User: This site sets a mixed chemical problem. It has greasy patches (Leu21, Met22, Ala25, Met32, Phe118, Pro120) beside positive charges (Arg28, Lys116, Arg119), so a binder has to bury oil and answer charge on the same small surface. The target is a response regulator receiver protein from Anaerohalosphaera lusitana, and the binder is a 68-residue minibinder.
Target sequence: MDQMKDSDMSNNILIVDDSVLMRAALKRTIDMVDLEIGSVFEAGDGEEALAVIEKERVDLILSDLNMPNIGGVELVEKLKHDERYAQIPIVVISTESSEVRVEDLMEQGVSDFLHKPFRPNEFRDVLIKNLGVCHGNS
Starting binder: SLEEESRRLFSEADIRELARLLLQENPEATDEAGIRRAFRTFSQSIAAFRSERFSRLPIRFALEELAQ

The predicted pose of the binder on its target:
């Protein structure tokens, strides 16, 4: 069986949430789910997220919905209408319970929802599903 | 269990850092009641924050931080 080398993959994550505390908690959770993750970038709103995406390689976006300036819904819309970034999977982390609103976002191209409060196994499964995670030669 | 999950995900050092950030984001939290209110809102995000360990350690560490 052919094995992929570590250098063939990049698993860079962008966390978009207006709370420094929440971003720190997510970063600790990413560290602990035992996956080969590259850089973890941060943004406090959708506008900052767009700036990061223009200068860094981002393979997955974890975004809250409710943020100042450009919120998560607007961020999804902007990214999915830009051919350069439309392929980046976006996972929304939210307390949102409206099936209609969730379905609307999925139709707009959101890759997955992670419902708060979430368990580490749920978080790990979402990362694996939305990243081409490589269990390479380590 | 939530307790095992909490220990696996977050060391005491991690919890101290979370407590420090909690105070930074909530400057009005100057006593235990205020700290508990600030943490209650945050604790609804990750299931491990509902553990007994997280009902006590962040509050204790935040109080220790304020006393310095």
């Amino acid at each position: 069986m052919d094995q992929m080398k570590d250098s063939d993959m990049s698993n860079n994550i962008l966390i978009v949430d207006d709370s420094v505390l929440m971003r720190a908690a997510l970063k600790r959770t990413i560290d602990m789910v035992d996956l080969e993750i590259g850089s973890v970038f941060e943004a406090g709103d959708g506008e900052e997220a767009l700036a990061v995406i223009e200068k860094e390689r981002v393979d997955l976006i974890l975004s809250d919905l409710n943020m100042p300036n450009i919120g998560g819904v607007e961020l999804v819309e902007k990214l999915k209408h830009d051919e350069r970034y439309a392929q980046i999977p976006i996972v929304v982390i939210s307390t949102e319970s409206s099936e209609v609103r969730v379905e609307d976002l999925m139709e707009q191209g959101v890759s997955d929802f992670l419902h708060k409060p979430f368990r580490p196994n749920e978080f790990r499964d979402v990362l694996i599903k939305n990243l081409g995670v490589c269990h390479g030669n380590s | 269990s939530l307790e095992e999950e909490s220990r696996r995900l977050f060391s005491e050092a991690d919890i101290r850092e979370l407590a420090r950030l909690l105070l930074q984001e909530n400057p009005e939290a100057t006593d235990e009641a205020g700290i508990r209110r600030a943490f209650r809102t945050f604790s609804q995000s990750i299931a491990a924050f509902r553990s007994e360990r997280f009902s006590r350690l962040p509050i204790r560490f935040a109080l220790e931080e304020l006393a310095q």
What should I keep in mind as we go through the swaps?

Reply: Every structure and every change in binding here is a computer model's prediction, not a laboratory observation. Each trial is compared with the current lead, which at first is the starting binder.

User: Trial 1 makes Asp14→Glu/Gln44→Ala. Position 14 is in the binder's helix 2 and position 44 in helix 3. What happens?

Reply: Predicted binding is weaker, so the starting binder remains the current lead. There, binder Asp14 forms a salt bridge with target Arg28, while Gln44 only grazes Lys116 and Pro117. With both swaps the model no longer settles on a reliable placement. Glutamate keeps the negative charge but is longer, which may disturb a close fit; the pair can't show which swap matters.

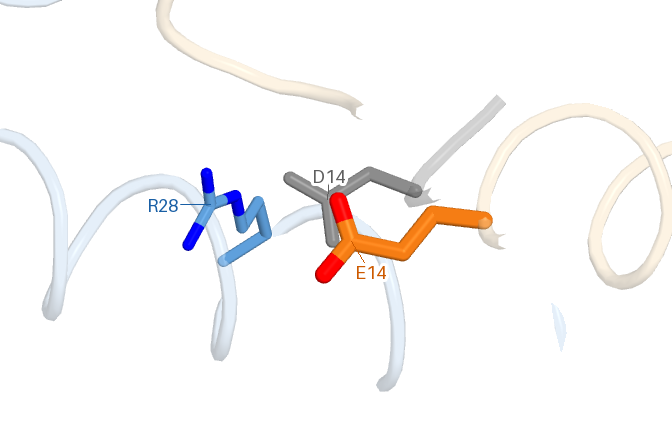
Binder Asp14→Glu beside target Arg28, with the old side chain in gray, the new one in orange and the target in blue. Throughout, dashed lines are the polar contacts of just the one model drawn; a bond that most other predictions lack is treated as absent in the text.

User: Trial 2 is Leu9→Ile, in the binder's helix 1. The size is the same and only the branching moves. Does that matter?

Reply: Hardly: the variant ranks level with the current lead and isn't carried forward. Leu9 rests against target Met32 and Pro120. Ile9 keeps both, adds contact with Arg28, and its backbone hydrogen-bonds to Arg28. Elsewhere, binder Glu5 loses its contact with Pro120. The likely reading is that one greasy side chain replaces another of equal bulk, with little net effect.

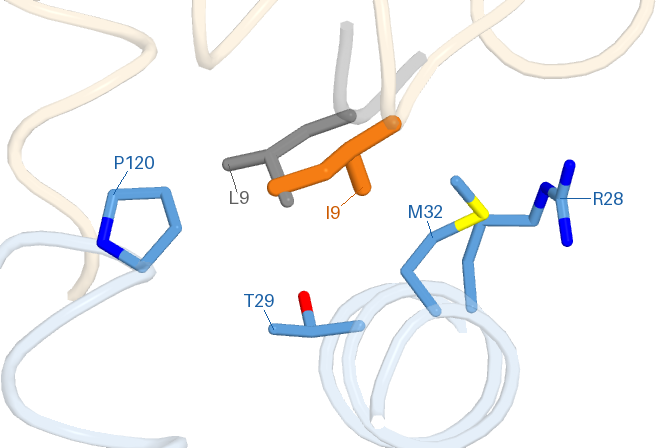
Binder Leu9→Ile near target Arg28, Thr29, Met32 and Pro120.

User: Trial 3 is Glu52→Arg, in helix 4. That reverses a charge. What does the model say?

Reply: The variant ranks much lower, and the current lead stands. Glu52 has no lasting contact with the target, and after the swap the model finds no dependable pose at all. The contacts therefore don't explain the drop.

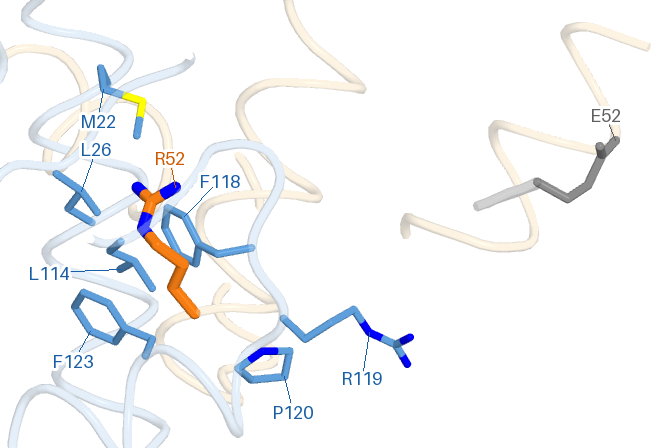
Binder Glu52→Arg laid onto the earlier design's pose, with target Phe118, Arg119, Pro120 and neighbors drawn.

User: Trial 4 is Glu25→Ala, in helix 2. It trims an acid to a methyl group. Is the acid needed?

Reply: It seems so: the swap is predicted to diminish binding severely, and it is dropped. Glu25 hydrogen-bonds to target Ser19, and its side chain also bonds to the backbone of Val20 and Leu21. Alanine can't make any of those side-chain bonds, which probably accounts for much of the loss. No trustworthy pose remains.

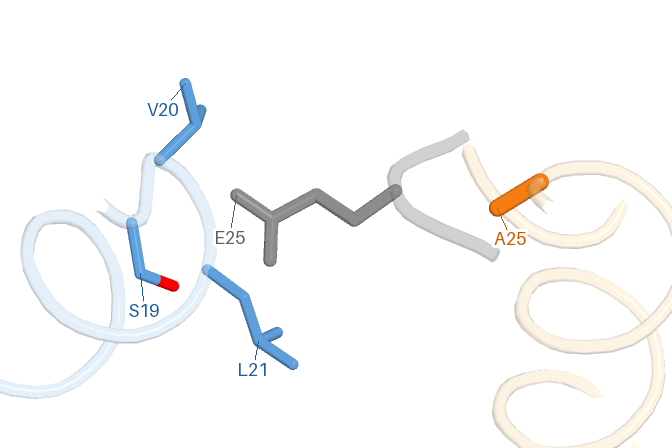
Binder Glu25→Ala laid onto the earlier design's pose, with target Ser19, Val20 and Leu21.

User: Trial 5 is Leu22→Tyr, also in helix 2. It brings in a larger, aromatic side chain with a hydroxyl. Can the site take it?

Reply: By the model, this variant is far less likely to bind, so the lead is unchanged. Leu22 sits against target Leu21, a simple greasy contact. With tyrosine the predicted placement becomes unreliable, perhaps because the ring is too bulky or its hydroxyl too polar for that spot.

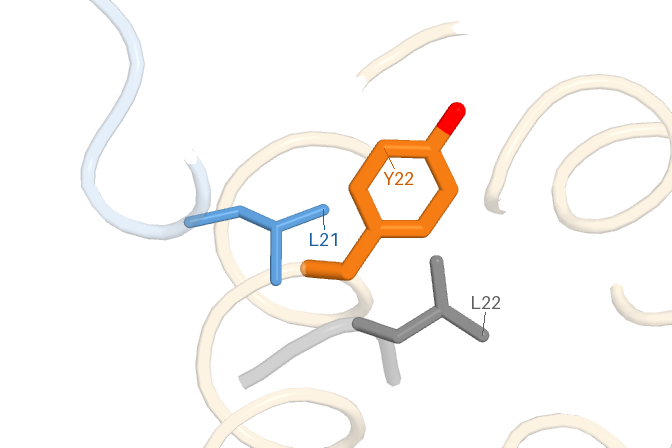
Binder Leu22→Tyr beside target Leu21.

User: Trial 6 goes back to helix 1 with Leu9→Val, a shorter greasy side chain. Better or worse than leucine?

Reply: Predicted binding is stronger, and the Val9 design becomes the current lead. Leu9 touches target Met32 and Pro120; Val9 keeps both and adds Thr29. Binder Phe10 also gains contact with Ala25. Since isoleucine, as bulky as leucine, makes no real difference here, the smaller size of valine may be what helps.

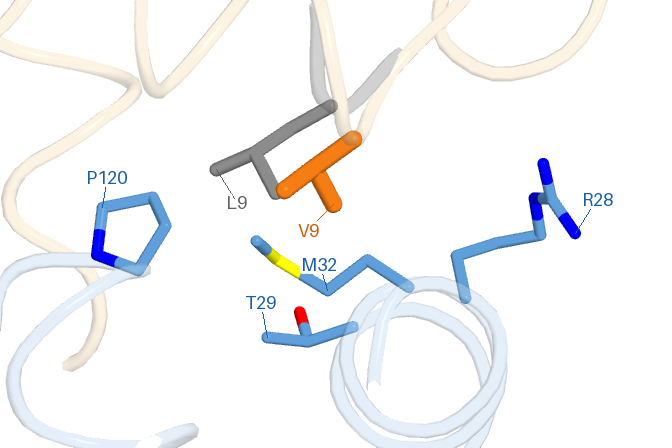
Binder Leu9→Val near target Arg28, Thr29, Met32 and Pro120.

User: Trial 7 makes Ala48→Pro/Pro58→Phe. Position 48 is in a loop and 58 in helix 4, so a proline arrives in one place and leaves another. How does the pair do?

Reply: It ranks higher, and both swaps are carried forward. Residue 48 touches target Pro120 before and after, and residue 58 has no steady target contact either way. Some contacts are even lost: Glu5 no longer lies against Arg119 and Pro120, though its salt bridge with Arg119 remains, and Phe10 leaves Ala25. The gain may come from within the binder, since proline stiffens a loop, but the two swaps are never separated.

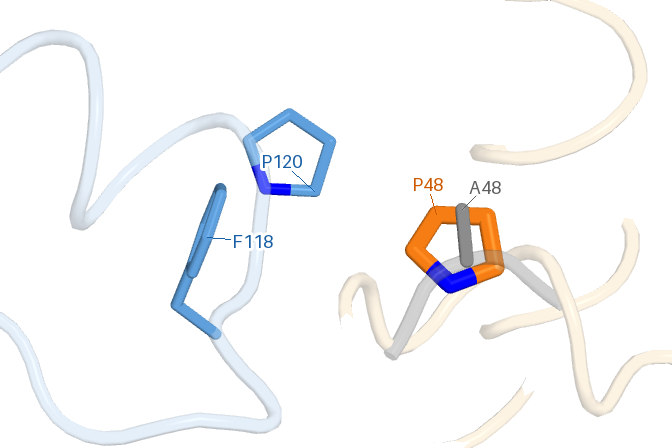
Binder Ala48→Pro near target Phe118 and Pro120.

User: Trial 8 is Glu52→Arg again, now on the current lead with Val9, Pro48 and Phe58. Does the background change the answer?

Reply: It does: the swap is now expected to help, and Arg52 joins the current lead. Neither Glu52 nor Arg52 holds a steady contact with the target, so the interface offers no explanation. What the two trials do show is that a swap's predicted effect can depend on the rest of the binder.

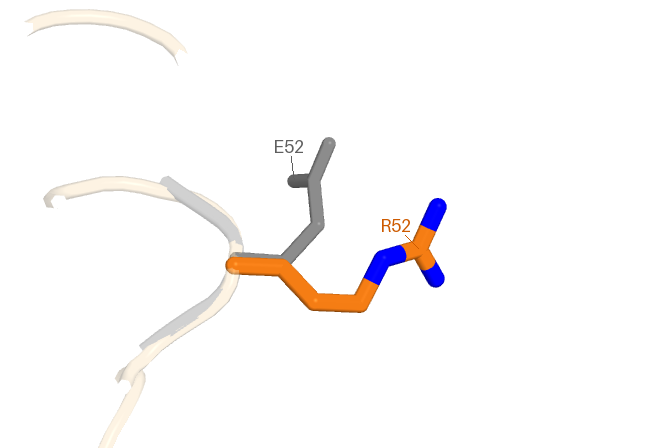
Binder Glu52→Arg, with no target residue close enough to be drawn.

User: Trial 9 is Ile46→Val, in a loop. It removes a single carbon. Is that a small matter?

Reply: Not by the model, which ranks the variant far lower; Ile46 stays. Ile46 touches target Met22, Ala25 and Phe118, whereas Val46 only brushes Met22. The shorter side chain probably fills the pocket less well. Binder Leu21 gains contact with target Val20, without rescuing the result.

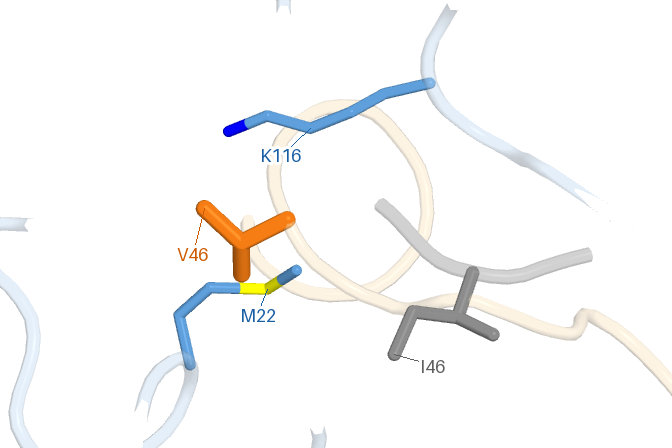
Binder Ile46→Val near target Met22 and Lys116, with the old binder laid onto the new pose.

User: Trial 10 is Phe10→Leu, in the loop after helix 1. It stays greasy but gives up the ring. Is grease enough?

Reply: Apparently not: this swap is expected to hurt binding badly, and it is rejected. Phe10 lies against target Arg28. Leu10 still does, and reaches Met32 as well, but Val9 loses Pro120 and binder Leu18 loses Ala25. An aromatic ring can interact favorably with a positive charge and leucine can't, which is one plausible reason.

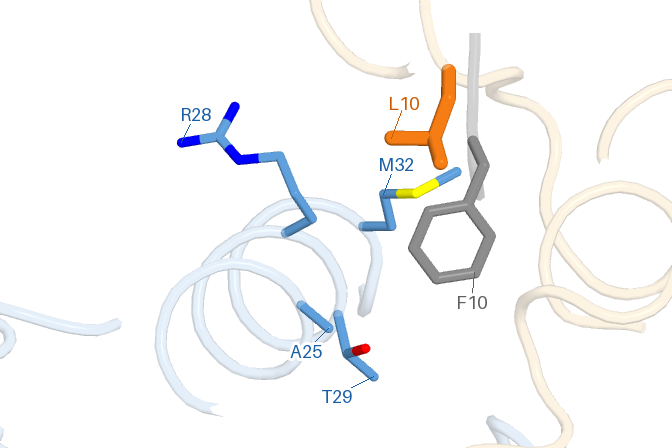
Binder Phe10→Leu near target Ala25, Arg28, Thr29 and Met32.

User: Trial 11 is Asp14→Gly, in helix 2. It removes the whole side chain. What does that cost?

Reply: A great deal: predicted binding is much weaker, and the lead keeps Asp14. Its salt bridge with target Arg28 disappears, leaving Gly14 with only a glancing touch. The backbone hydrogen bond from Val9 to Arg28 goes too. Losing the negative charge opposite arginine is the likeliest cause.

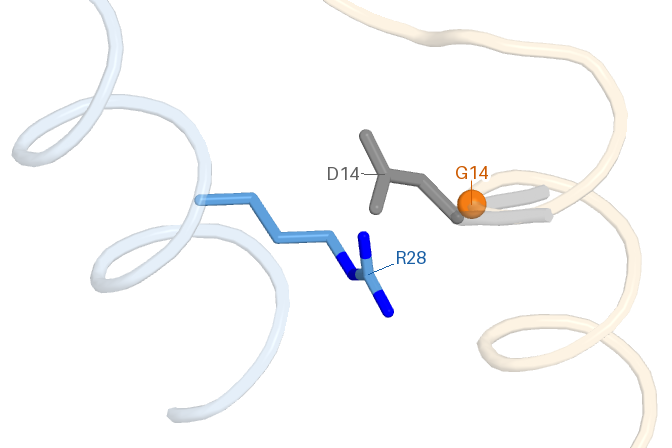
Binder Asp14→Gly beside target Arg28.

User: Trial 12 is Phe42→Trp, in helix 3. It is still aromatic, only larger. Is there room?

Reply: The model suggests not, ranking the variant far below the current lead, which is kept. Phe42 contacts target Leu21 and Ala25; Trp42 holds only Leu21. Further losses include Glu5's salt bridge with Arg119 and the backbone-to-backbone hydrogen bond between Ser45 and Phe118. Tryptophan's extra bulk may push the binder out of place.

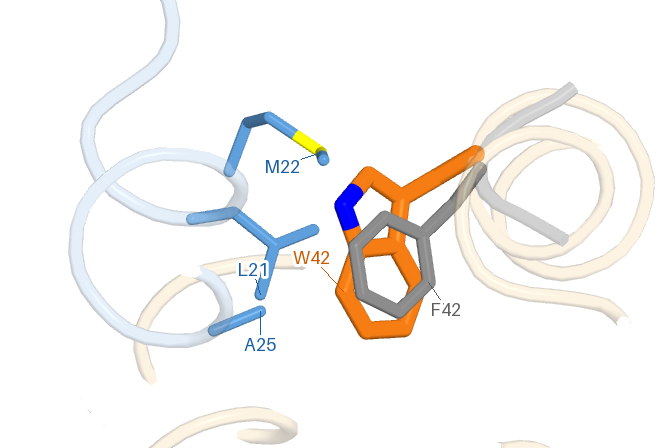
Binder Phe42→Trp near target Leu21, Met22 and Ala25.

User: Trial 13 returns to the loop with Ile46→Leu. Unlike valine, leucine matches isoleucine in size. Does that suffice?

Reply: No, the swap is predicted to weaken binding, though less drastically than valine does, and Ile46 is retained. Leu46 keeps target Phe118 but loses Met22 and Ala25, and binder Phe42 also leaves Ala25. New contacts, such as Arg50 with Pro117, don't make up for it. Shape seems to count here as well as size.

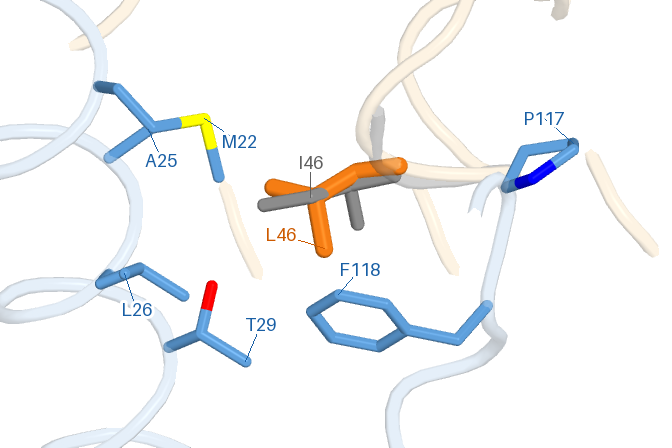
Binder Ile46→Leu near target Met22, Ala25, Pro117, Phe118 and neighbors.

User: Trial 14 makes Ser1→Glu/Ser45→Lys. Position 1 is at the start of the chain and 45 in helix 3. What do two new charges do?

Reply: Together they make the design far less likely to bind, by the model, and neither is adopted. Ser1 merely grazes target Arg119, and Glu1 has no steady contact. Ser45 touches Met22 and Lys116 and shares a backbone-to-backbone hydrogen bond with Phe118; Lys45 loses that bond and only skims the surface. A lysine facing Lys116 probably meets repulsion, but the trial doesn't isolate it.

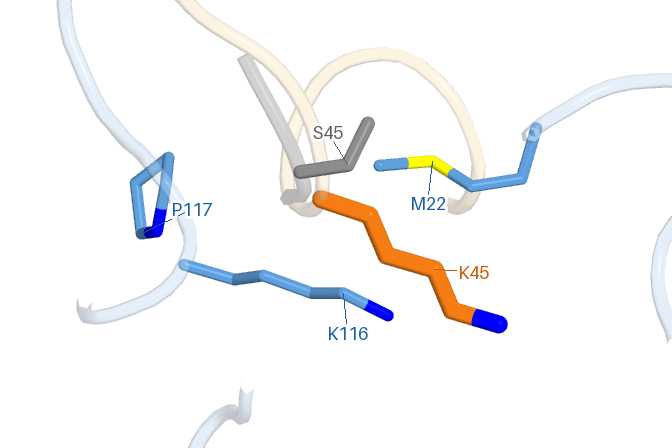
Binder Ser45→Lys near target Met22, Lys116 and Pro117.

User: Trial 15 is Phe42→Arg, in helix 3. It trades a ring for a long, charged chain. How does it compare?

Reply: It ranks lower, so Phe42 remains in the lead. Arg42 still reaches target Leu21 and picks up Met22, but it loses Ala25, as tryptophan does. The backbone hydrogen bond from Val9 to Arg28 is lost as well. A positive charge is a poor match for such a greasy patch, which may outweigh the new contacts.

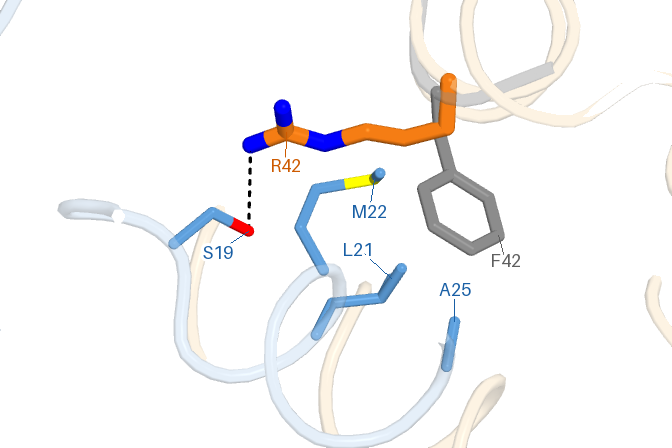
Binder Phe42→Arg near target Ser19, Leu21, Met22 and Ala25.

User: Trial 16 is Glu5→Leu, in helix 1. It gives up charge for grease. Is that a fair trade near Pro120?

Reply: It is predicted to cost a lot of binding, and Glu5 stays. Leu5 does gain contact with target Pro120, but the salt bridge between Glu5 and Arg119 is gone. Val9 also leaves Pro120, and Ser45 loses its backbone bond with Phe118. Leaving Arg119's charge unanswered is the probable problem.

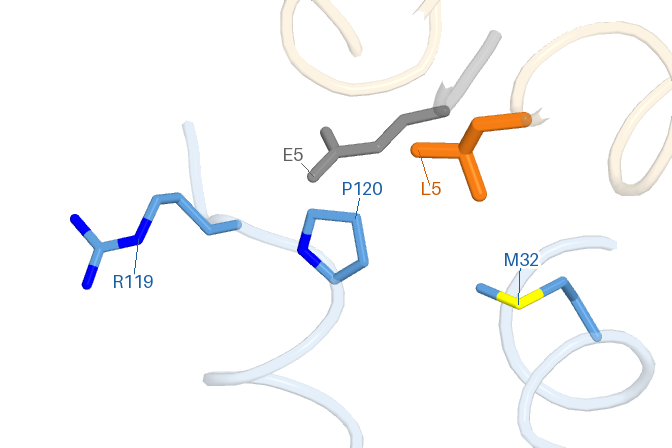
Binder Glu5→Leu near target Met32, Arg119 and Pro120.

User: Trial 17 makes Asp14→Glu/Glu25→Ser, both in helix 2. One keeps its acid and the other loses it. What follows?

Reply: Predicted binding drops sharply, and the current lead is unchanged. Glu14 keeps both the contact and the salt bridge with target Arg28. Ser25, however, loses the hydrogen bonds to Ser19 and to the backbone of Val20 and Leu21, and just grazes Val20. Serine is polar but probably too short to replace glutamate. That points to position 25, without proving it.

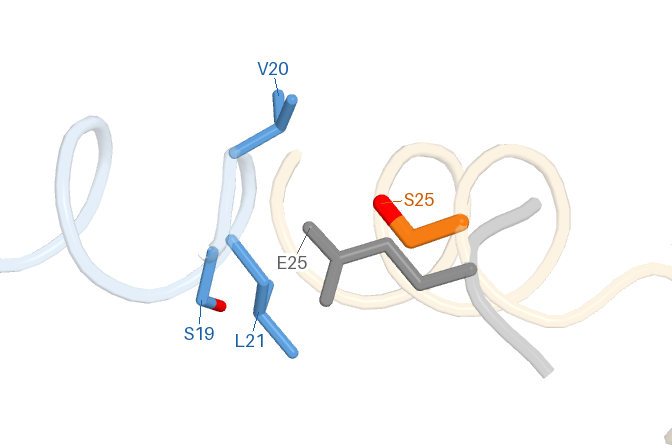
Binder Glu25→Ser near target Ser19, Val20 and Leu21.

User: So which design comes out best overall?

Reply: The lead from trial 8, which carries Leu9→Val, Ala48→Pro, Pro58→Phe and Glu52→Arg. It is predicted to bind far better than the starting binder, in a pose the model is confident about.
Final binder: SLEEESRRVFSEADIRELARLLLQENPEATDEAGIRRAFRTFSQSIAPFRSRRFSRLFIRFALEELAQ

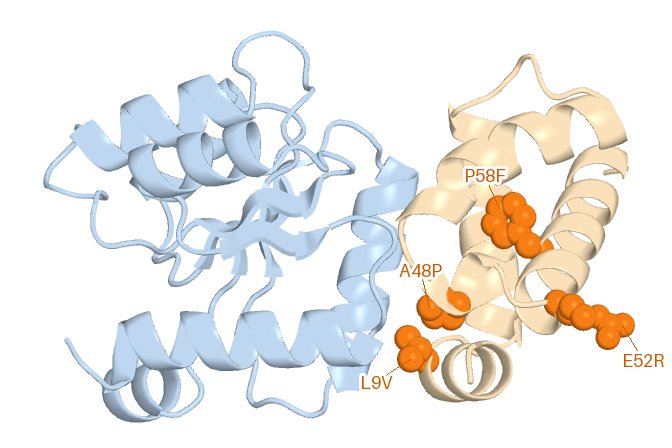
The whole final complex, with the target in pale blue, the binder in pale orange and the side chains that differ from the start as orange spheres.

User: What does this target want from a binder?

Reply: The predictions favor acids placed opposite its charges and polar edge. Glu5 answers target Arg119, Asp14 answers Arg28, and Glu25 bonds with Ser19 and the nearby backbone. Removing any of these acids goes with a large predicted loss, though for serine at 25 a second swap is involved. Lengthening Asp14 to glutamate appears only in losing pairs, so its own effect is open.

Between the charges, the site favors greasy side chains of particular shapes: valine at 9, an aromatic ring at 10, leucine rather than tyrosine at 22, phenylalanine at 42 and isoleucine at 46. What to avoid is extra bulk at 22 or 42, a positive charge at 42, and even subtle reshaping at 46. Lysine at 45, near Lys116, also looks unwise, though it was tried only alongside another swap.

Finally, the interface isn't everything. Arginine at 52 hurts in one background and helps in another without steadily touching the target, and the gain from Pro48 with Phe58 belongs to the pair. Swaps like these are worth retesting whenever the lead changes.